Researcher: How does a nanobody grip a surface where exposed hydrophobic side chains lie among charged groups and open backbone? That is the problem at this site on MinC, a septum site-determining protein from Pseudomonadota.

The target sequence is: AASGGLMLKAPLRSGKAIVHPDGDVIVLGSVASGSEIIAAGSIHVYGTLRGRASAGALGNRGARIFCRKNEAELLAVDGWYVTAEEMEGVSRGKPVQAFLDGDALRVSTLS

The starting nanobody is: QVQLVESGGGLVQPGRSLRLSCAASGYISDIYLAAWYRQAPGKQRELVASIITGGFTFYADSVKGRFTISRDNGKNTVYLQMNSLKPEDTAVYYCNVRRYDYWGQGTQVTVSS

Computed backbone of the complex, before any changes:
């Protein structure tokens, strides 16, 4: 059976990693540069995401990454990823979702 | 052009172990995620295990505690150690690497008395 999500009620500080193999990760705060979130499910960051986030790590291609302000070093779903350089100028600094569209990771601004 | 080659499959009795290897031909810049999938006759391909850069690993519930995915830091090689094998593990096992979705040809694992 699926387990519930993992909720962090504080920011994720630099040099820290959260690995949740059984579901979603929710962060009520920002994620610092040099930190990492890896989840079997979706990742929700209610703050600025500056580190790396990898959703769907056990084959859930429907997983998504949400954040209020995208300053991520890397976003990945099921191993398909985009880097900060690839996101430059369009989605950075904005509230976004990241998801698979076929075999490509798409990053769209949220309204 | 990169090709992945799986090896180490075979016929084994229940309770025994096998170690699968997946080696890349040619150049791959960085492997972000490597995974093992399996497909039994008449069933859909299912993910068995994955390993992400940094060494973080994930396992399907059906193999947790029995299988271990790993990779060689100095080589483009990914392994699947399969312990306590069961007949239900019988399948063709495929390796896959992302982000460019390279696949191997598969190696047969048969677990039977």
């Amino acid at each position: 059976a699926a387990s519930g999500g993992l909720m962090l009620k504080a920011p994720l500080r630099s040099g820290k990693a959260i690995v949740h193999p059984d579901g979603d990760v929710i962060v009520l705060g920002s994620v610092a540069s040099g930190s990492e979130i890896i989840a079997a499910g979706s990742i929700h960051v209610y703050g600025t995401l500056r580190g790396r986030a990898s959703a769907g790590a056990l084959g859930n291609r429907g997983a998504r990454i949400f954040c209020r302000k995208n300053e991520a070093e890397l976003l990945a779903v099921d191993g398909w990823y985009v880097t900060a350089e690839e996101m430059e100028g369009v989605s950075r600094g904005k509230p976004v979702q990241a998801f698979l569209d076929g075999d490509a990771l798409r990053v769209s601004t949220l309204s | 052009q990169v090709q992945l080659v799986e090896s180490g499959g075979g016929l084994v009795q229940p309770g025994r172990s096998l170690r699968l290897s997946c080696a890349a031909s040619g150049y791959i810049s960085d492997i972000y995620l490597a995974a093992w999938y399996r497909q039994a006759p008449g069933k859909q391909r299912e993910l068995v295990a994955s390993i992400i850069t940094g060494g973080f690993t994930f396992y399907a519930d059906s193999v947790k505690g029995r299988f271990t995915i790993s990779r060689d830091n100095g080589k483009n090689t990914v392994y699947l150690q399969m312990n306590s094998l069961k007949p239900e593990d019988t399948a063709v096992y495929y390796c896959n690497v992302r982000r460019y979705d390279y696949w191997g040809q598969g190696t047969q694992v048969t677990v039977s008395s």

Modeller: Every structure here, and every gain or loss, is a computational estimate and not a measurement. Numbering runs sequentially along each chain, with no antibody scheme. Each round makes replacements in the binder and is compared with the reference, the best design so far.

Researcher: The first round changes arginine 99 to asparagine, in CDR3. What does the arginine touch?

Modeller: It lies against the target's Trp80 and Tyr81, hydrogen-bonds to the Tyr81 backbone and forms a salt bridge with Glu86. The predicted effect is strongly negative. No reliable binding pose emerges, perhaps because this design depends on the arginine's reach and charge.

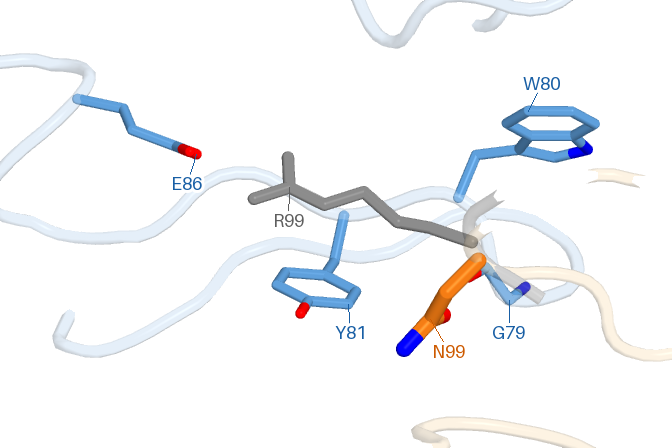
Arginine 99 to asparagine near target Trp80, Tyr81 and Glu86, with old side chains gray, new ones orange and target residues blue. Only one of the repeated predictions is pictured each time, with dashes for its possible hydrogen bonds; the text follows the consensus of the predictions, so the two can differ.

Researcher: What about arginine 99 to asparagine together with isoleucine 52 to phenylalanine and phenylalanine 58 to leucine, both in CDR2?

Modeller: Binder Ile52 only grazes the target's Ile38, Ser54 and Ala57, while Phe58 covers target Val19, Pro21, Ile38, Ala57 and Leu58. The predicted effect is positive, and this becomes the reference.

Binder Phe52 now rests on target Ile38, the leucine keeps all its predecessor's partners but Val19, and Asn99 retains the backbone bond. Binder Tyr32 also gains a hydrogen bond to target Glu36. Since the asparagine alone is unfavorable, the CDR2 pair probably compensates through better hydrophobic fit, though their shares are unknown.

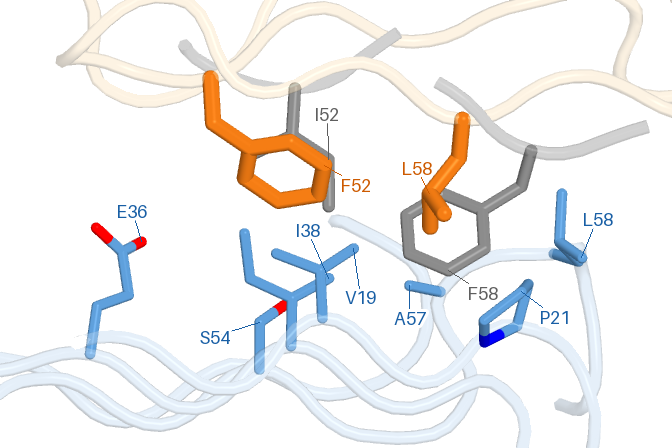
Isoleucine 52 to phenylalanine and phenylalanine 58 to leucine, near target Val19, Ile38, Ala57 and Leu58.

Researcher: Next come tyrosine 32 to isoleucine and leucine 33 to glycine in CDR1, plus leucine 58 to arginine.

Modeller: Besides bonding to Glu36, the tyrosine contacts the target's Arg52, Leu74 and Tyr81. Binder Leu33 sits on target Gly79, and position 58 on the hydrophobic patch around Ile38. The predicted effect is large and negative, with no dependable pose. Lost packing and a charge on that patch could both contribute.

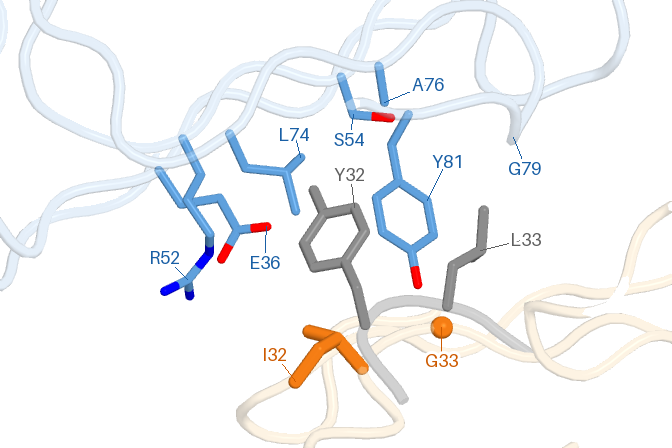
Tyrosine 32 to isoleucine and leucine 33 to glycine, near target Glu36, Leu74, Gly79 and Tyr81.

Researcher: And phenylalanine 56 to serine, with asparagine 99 to glutamine?

Modeller: The CDR2 phenylalanine spans the target's Ala17, Val19, Glu36 and Ile38, and the asparagine bonds to the Tyr81 backbone. Here the predicted effect is negative. Binder Ser56 hardly reaches those four residues, and Gln99 touches target Tyr81 without the bond. Either loss could be responsible.

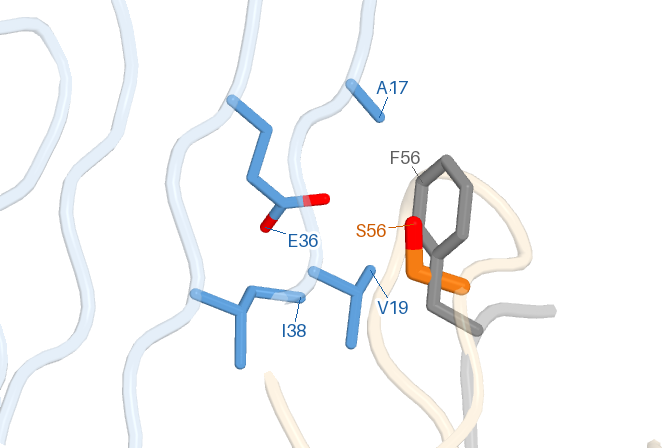
Phenylalanine 56 to serine, near target Ala17, Val19, Glu36 and Ile38.

Researcher: Suppose we exchange only asparagine 99, with its backbone bond, for tyrosine.

Modeller: That has a negative predicted effect. The tyrosine lies against the target's Tyr81 and Glu86 and hydrogen-bonds to Glu86, but the backbone bond disappears. An exposed bond to a flexible side chain may be a poor substitute.

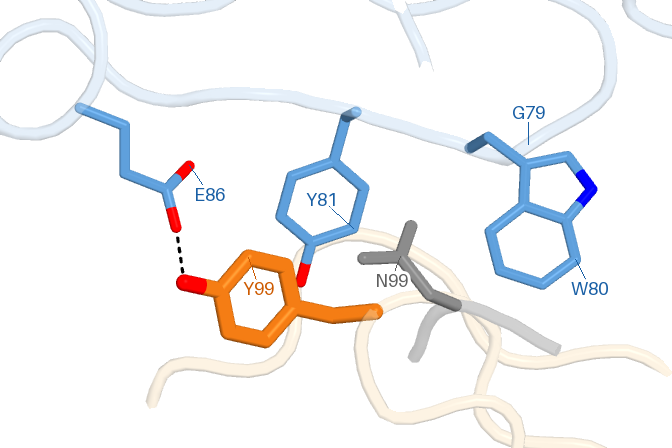
Asparagine 99 to tyrosine, near target Trp80, Tyr81 and Glu86.

Researcher: How about tyrosine 32 to aspartate and tyrosine 100 to methionine?

Modeller: The first tyrosine reaches from the target's Glu36 to Tyr81, and the second, in CDR3, leans on target Trp80. The predicted effect is sharply negative, and the binder has no convincing placement. Two rings are gone, and the aspartate may repel target Glu36.

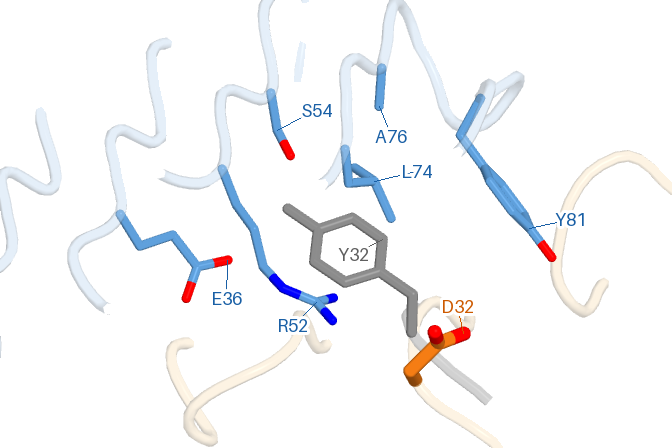
Tyrosine 32 to aspartate, near target Glu36, Arg52, Leu74 and Tyr81.

Researcher: Binder Gly54, in CDR2, makes no lasting contact. What does glycine 54 to serine do?

Modeller: Its predicted effect is positive, so the serine joins the reference. It hydrogen-bonds to the target's Glu36, which binder Tyr32 also engages. A small hydroxyl group seems to supply the carboxylate with another donor without crowding it.

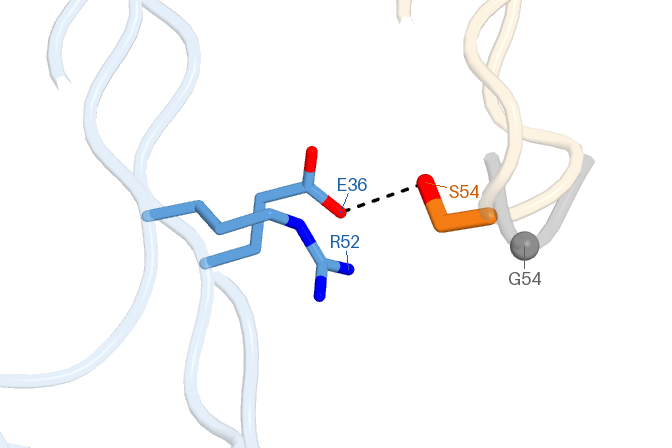
Glycine 54 to serine, near target Glu36 and Arg52.

Researcher: Then take serine 54 to histidine, at the position bonded to target Glu36.

Modeller: The predicted effect is negative by a wide margin. Histidine bonds to the target's Arg52 instead, and binder Arg98 abandons target Asp78 for Glu86. The bulkier ring may disturb the fit well beyond its own neighborhood.

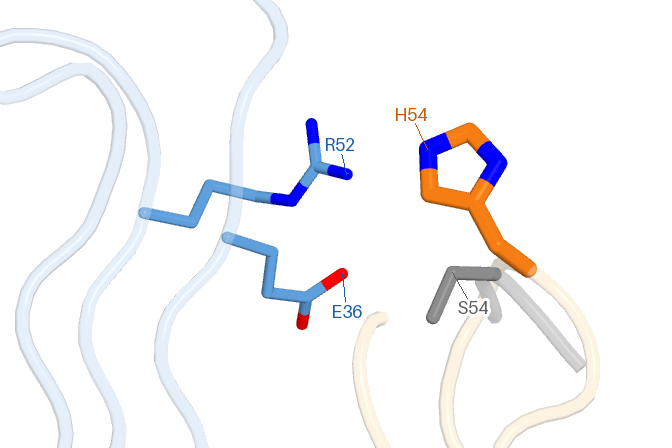
Serine 54 to histidine, near target Glu36 and Arg52.

Researcher: What follows from leucine 58 to arginine with asparagine 99 to phenylalanine?

Modeller: The leucine contacts the target's Ile38, Ala57 and Leu58, while the asparagine touches Tyr81 and bonds to its backbone. Together they give a strongly negative predicted effect.

The binder shifts, its Arg58 forming a salt bridge with target Asp78 and leaving Ile38 and Ala57. Binder Phe99 scarcely meets target Tyr81, and the serine loses its bond to Glu36. The new charge pair apparently cannot repay those losses.

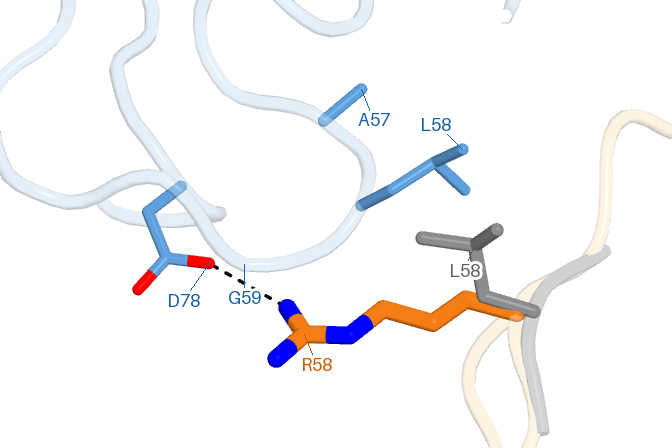
Leucine 58 to arginine, near target Ala57, Leu58 and Asp78.

Researcher: Consider tyrosine 32 to leucine with leucine 33 to glycine.

Modeller: In this reference the tyrosine bonds to target Glu36 and contacts Arg52, Ser54, Leu74 and Tyr81, while binder Leu33 covers target Gly79. The predicted effect is heavily negative, leaving the pose unresolved. Leucine cannot supply the tyrosine's hydrogen bond, and glycine may loosen the loop.

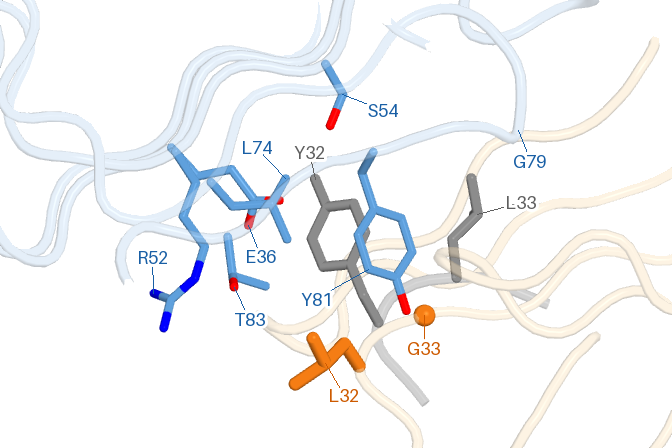
Tyrosine 32 to leucine and leucine 33 to glycine, near target Glu36, Leu74, Gly79 and Tyr81.

Researcher: And tyrosine 32 to arginine, phenylalanine 52 to valine and asparagine 99 to tyrosine?

Modeller: Those positions engage the target's Glu36, Ile38 and Tyr81 backbone, respectively. A large negative effect is predicted, without a trustworthy pose. The arginine could clash in charge with target Arg52, and valine may be too short, but neither is isolated.

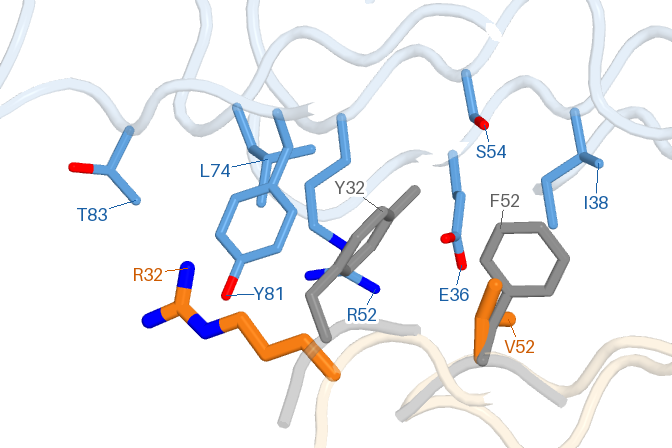
Tyrosine 32 to arginine and phenylalanine 52 to valine, near target Glu36, Ile38 and Arg52.

Researcher: Now tyrosine 32 to phenylalanine, leucine 33 to isoleucine and phenylalanine 52 to proline, at the contacts with target Glu36, Gly79 and Ile38.

Modeller: The predicted effect is very negative, and no clear pose forms. Phenylalanine lacks the hydroxyl that bonds to target Glu36, but proline could distort CDR2, so this does not prove the hydroxyl essential.

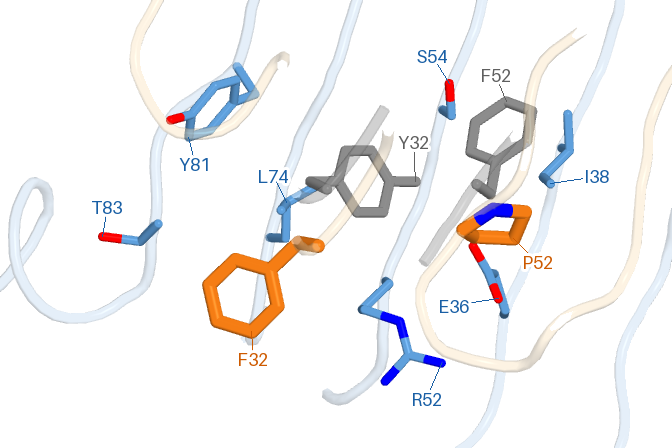
Tyrosine 32 to phenylalanine and phenylalanine 52 to proline, near target Glu36, Ile38 and Tyr81.

Researcher: How does asparagine 99 to tyrosine fare alone with binder Ser54 present?

Modeller: The asparagine still holds the target's Tyr81 backbone, and the predicted effect of replacing it is strongly negative. Tyrosine again trades that bond for one to target Glu86, supporting the backbone bond's importance. The contacts do not explain why the penalty is larger here.

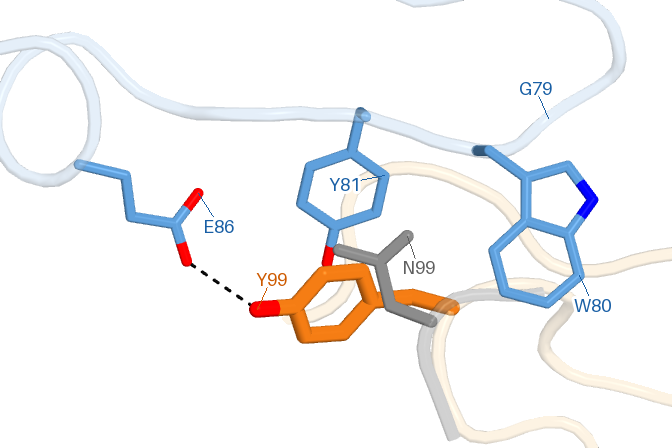
Asparagine 99 to tyrosine, near target Gly79, Trp80, Tyr81 and Glu86.

Researcher: Take phenylalanine 52 to isoleucine, asparagine 99 to tyrosine and aspartate 101 to arginine.

Modeller: The first two contact target Ile38 and Tyr81. The CDR3 aspartate rests on target Trp80, near the like-charged Asp103. The predicted effect is steeply negative, with no credible pose. The tyrosine is already unfavorable alone, so this says little about reversing the charge.

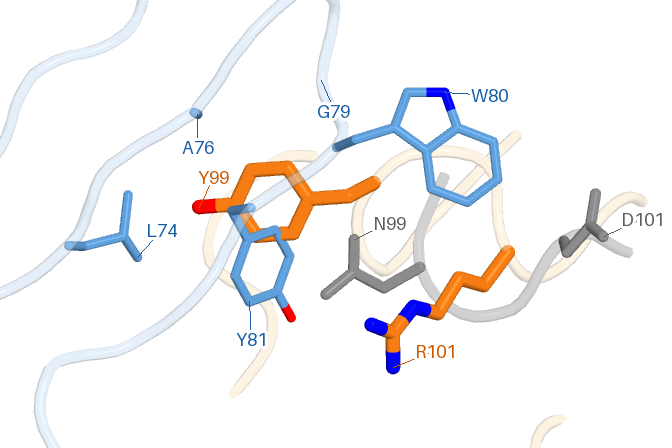
Asparagine 99 to tyrosine and aspartate 101 to arginine, near target Trp80 and Tyr81.

Researcher: What of phenylalanine 52 to methionine, leucine 58 to isoleucine and aspartate 101 to proline?

Modeller: The first two share the target's Ile38, and the aspartate touches its Trp80. For this trio the predicted effect is strongly negative. Methionine keeps Ile38 and proline keeps Trp80, while isoleucine swaps Ile38 for target Pro21. Such modest contact changes leave the size of the loss unexplained, though proline might strain CDR3.

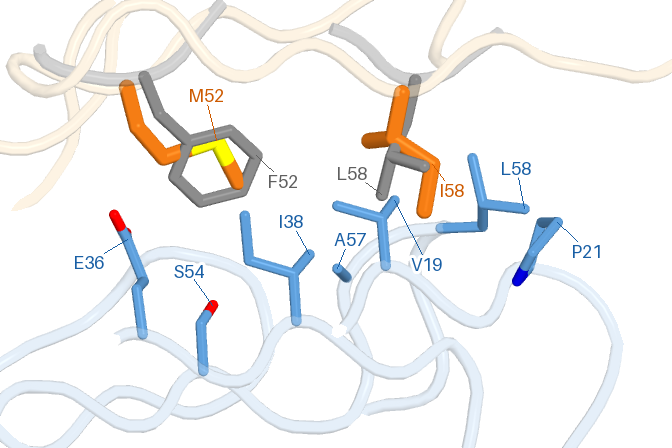
Phenylalanine 52 to methionine and leucine 58 to isoleucine, near target Pro21, Ile38 and Ala57.

Researcher: And phenylalanine 52 to tryptophan, leucine 58 to valine and asparagine 99 to tyrosine?

Modeller: The CDR2 pair covers the target's Ile38, Ala57 and Leu58, and the asparagine holds its Tyr81 backbone. The predicted effect is decidedly negative and large. Tryptophan adds contact with target Ala57 and a hydrogen bond to target Ser54, but valine reaches only target Leu58. Tyrosine again loses the backbone bond, which could mask any benefit from tryptophan.

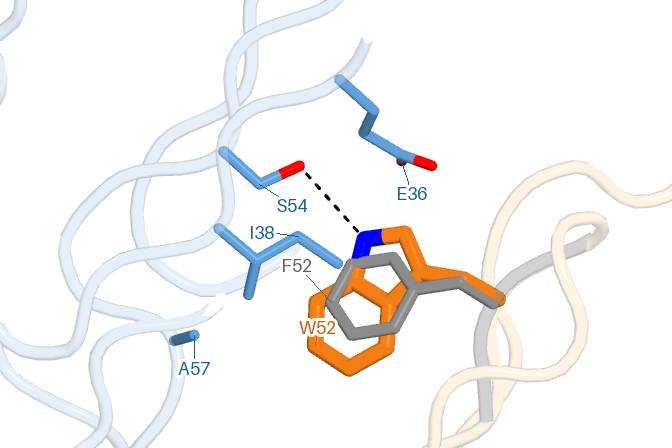
Phenylalanine 52 to tryptophan, near target Ile38, Ser54 and Ala57.

Researcher: What happens with tyrosine 32 to tryptophan and arginine 98 to leucine?

Modeller: The tyrosine bonds to target Glu36. The CDR3 arginine grips target Asp78 through a salt bridge and a backbone bond, and lies along Gly79 and Trp80. A strongly negative effect is predicted, and the pose becomes uncertain. Leucine cannot make those polar bonds, and tryptophan may not fit the tyrosine's space.

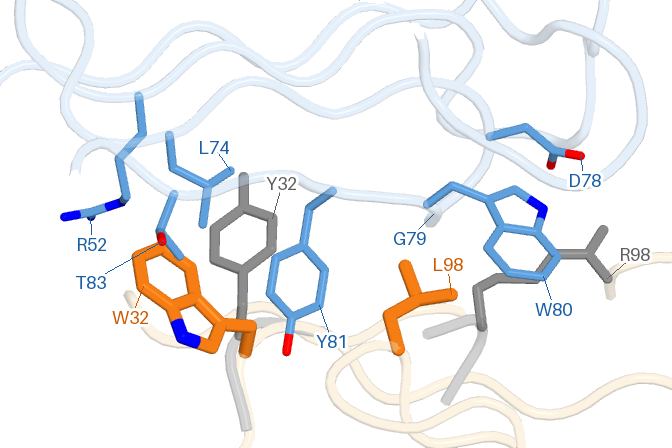
Tyrosine 32 to tryptophan and arginine 98 to leucine, near target Leu74, Asp78, Trp80 and Tyr81.

Researcher: How about alanine 34 to valine with aspartate 101 to asparagine?

Modeller: The CDR1 alanine has no persistent target contact, and the aspartate touches target Trp80 near Asp103. The predicted effect is positive, and both replacements enter the reference.

Binder Asn101 keeps Trp80 without the charge repulsion, a plausible source of the gain. Binder Val34 makes no steady contact either, but could help internally, so the credit is uncertain. Binder Arg98 loses its backbone bond while keeping the salt bridge.

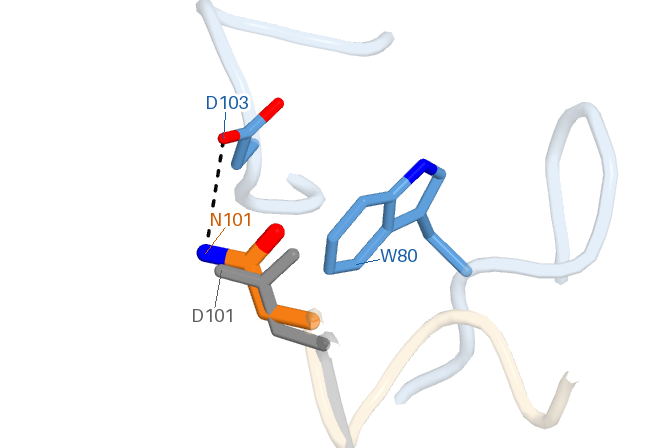
Aspartate 101 to asparagine, near target Trp80 and Asp103.

Researcher: Which design is best overall?

Modeller: That last one, carrying Val34, Phe52, Ser54, Leu58, Asn99 and Asn101. Its modelled interface is confident, and its predicted advantage over the start is large.

Its sequence is: QVQLVESGGGLVQPGRSLRLSCAASGYISDIYLVAWYRQAPGKQRELVASIFTSGFTLYADSVKGRFTISRDNGKNTVYLQMNSLKPEDTAVYYCNVRNYNYWGQGTQVTVSS

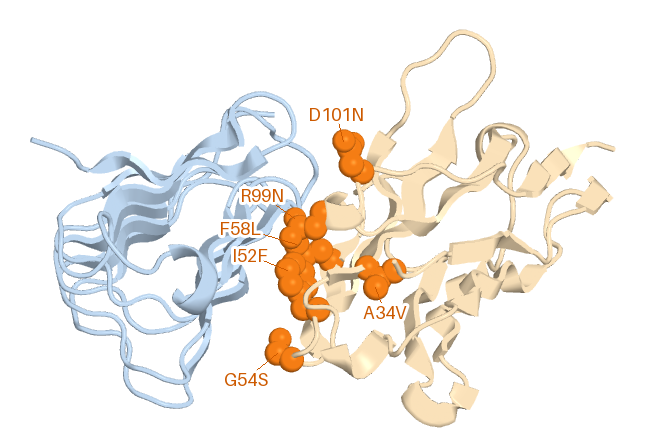
The final complex, with the target pale blue, the binder pale orange and side chains that differ from the start as orange spheres.

Researcher: So what does this target want from a binder?

Modeller: The predictions favor hydrophobic cover from binder Phe52, Phe56 and Leu58 over the target's Val19, Ile38, Ala57 and Leu58, with framework Leu47 alongside. They favor binder Tyr32 and a small donor, Ser54, at target Glu36, and binder Leu33 on target Gly79. Every variant lacking Tyr32 loses its pose, though each has other replacements too.

In CDR3 they favor Arg98 paired with target Asp78, Asn99 bonded to the target's Tyr81 backbone once CDR2 is repacked, and probably a neutral residue like Asn101 near target Asp103. They disfavor histidine at binder position 54 and tyrosine at 99 and, less certainly, charge or small side chains on the hydrophobic patch. A new hydrogen bond or salt bridge is not expected to pay here when it displaces an established contact.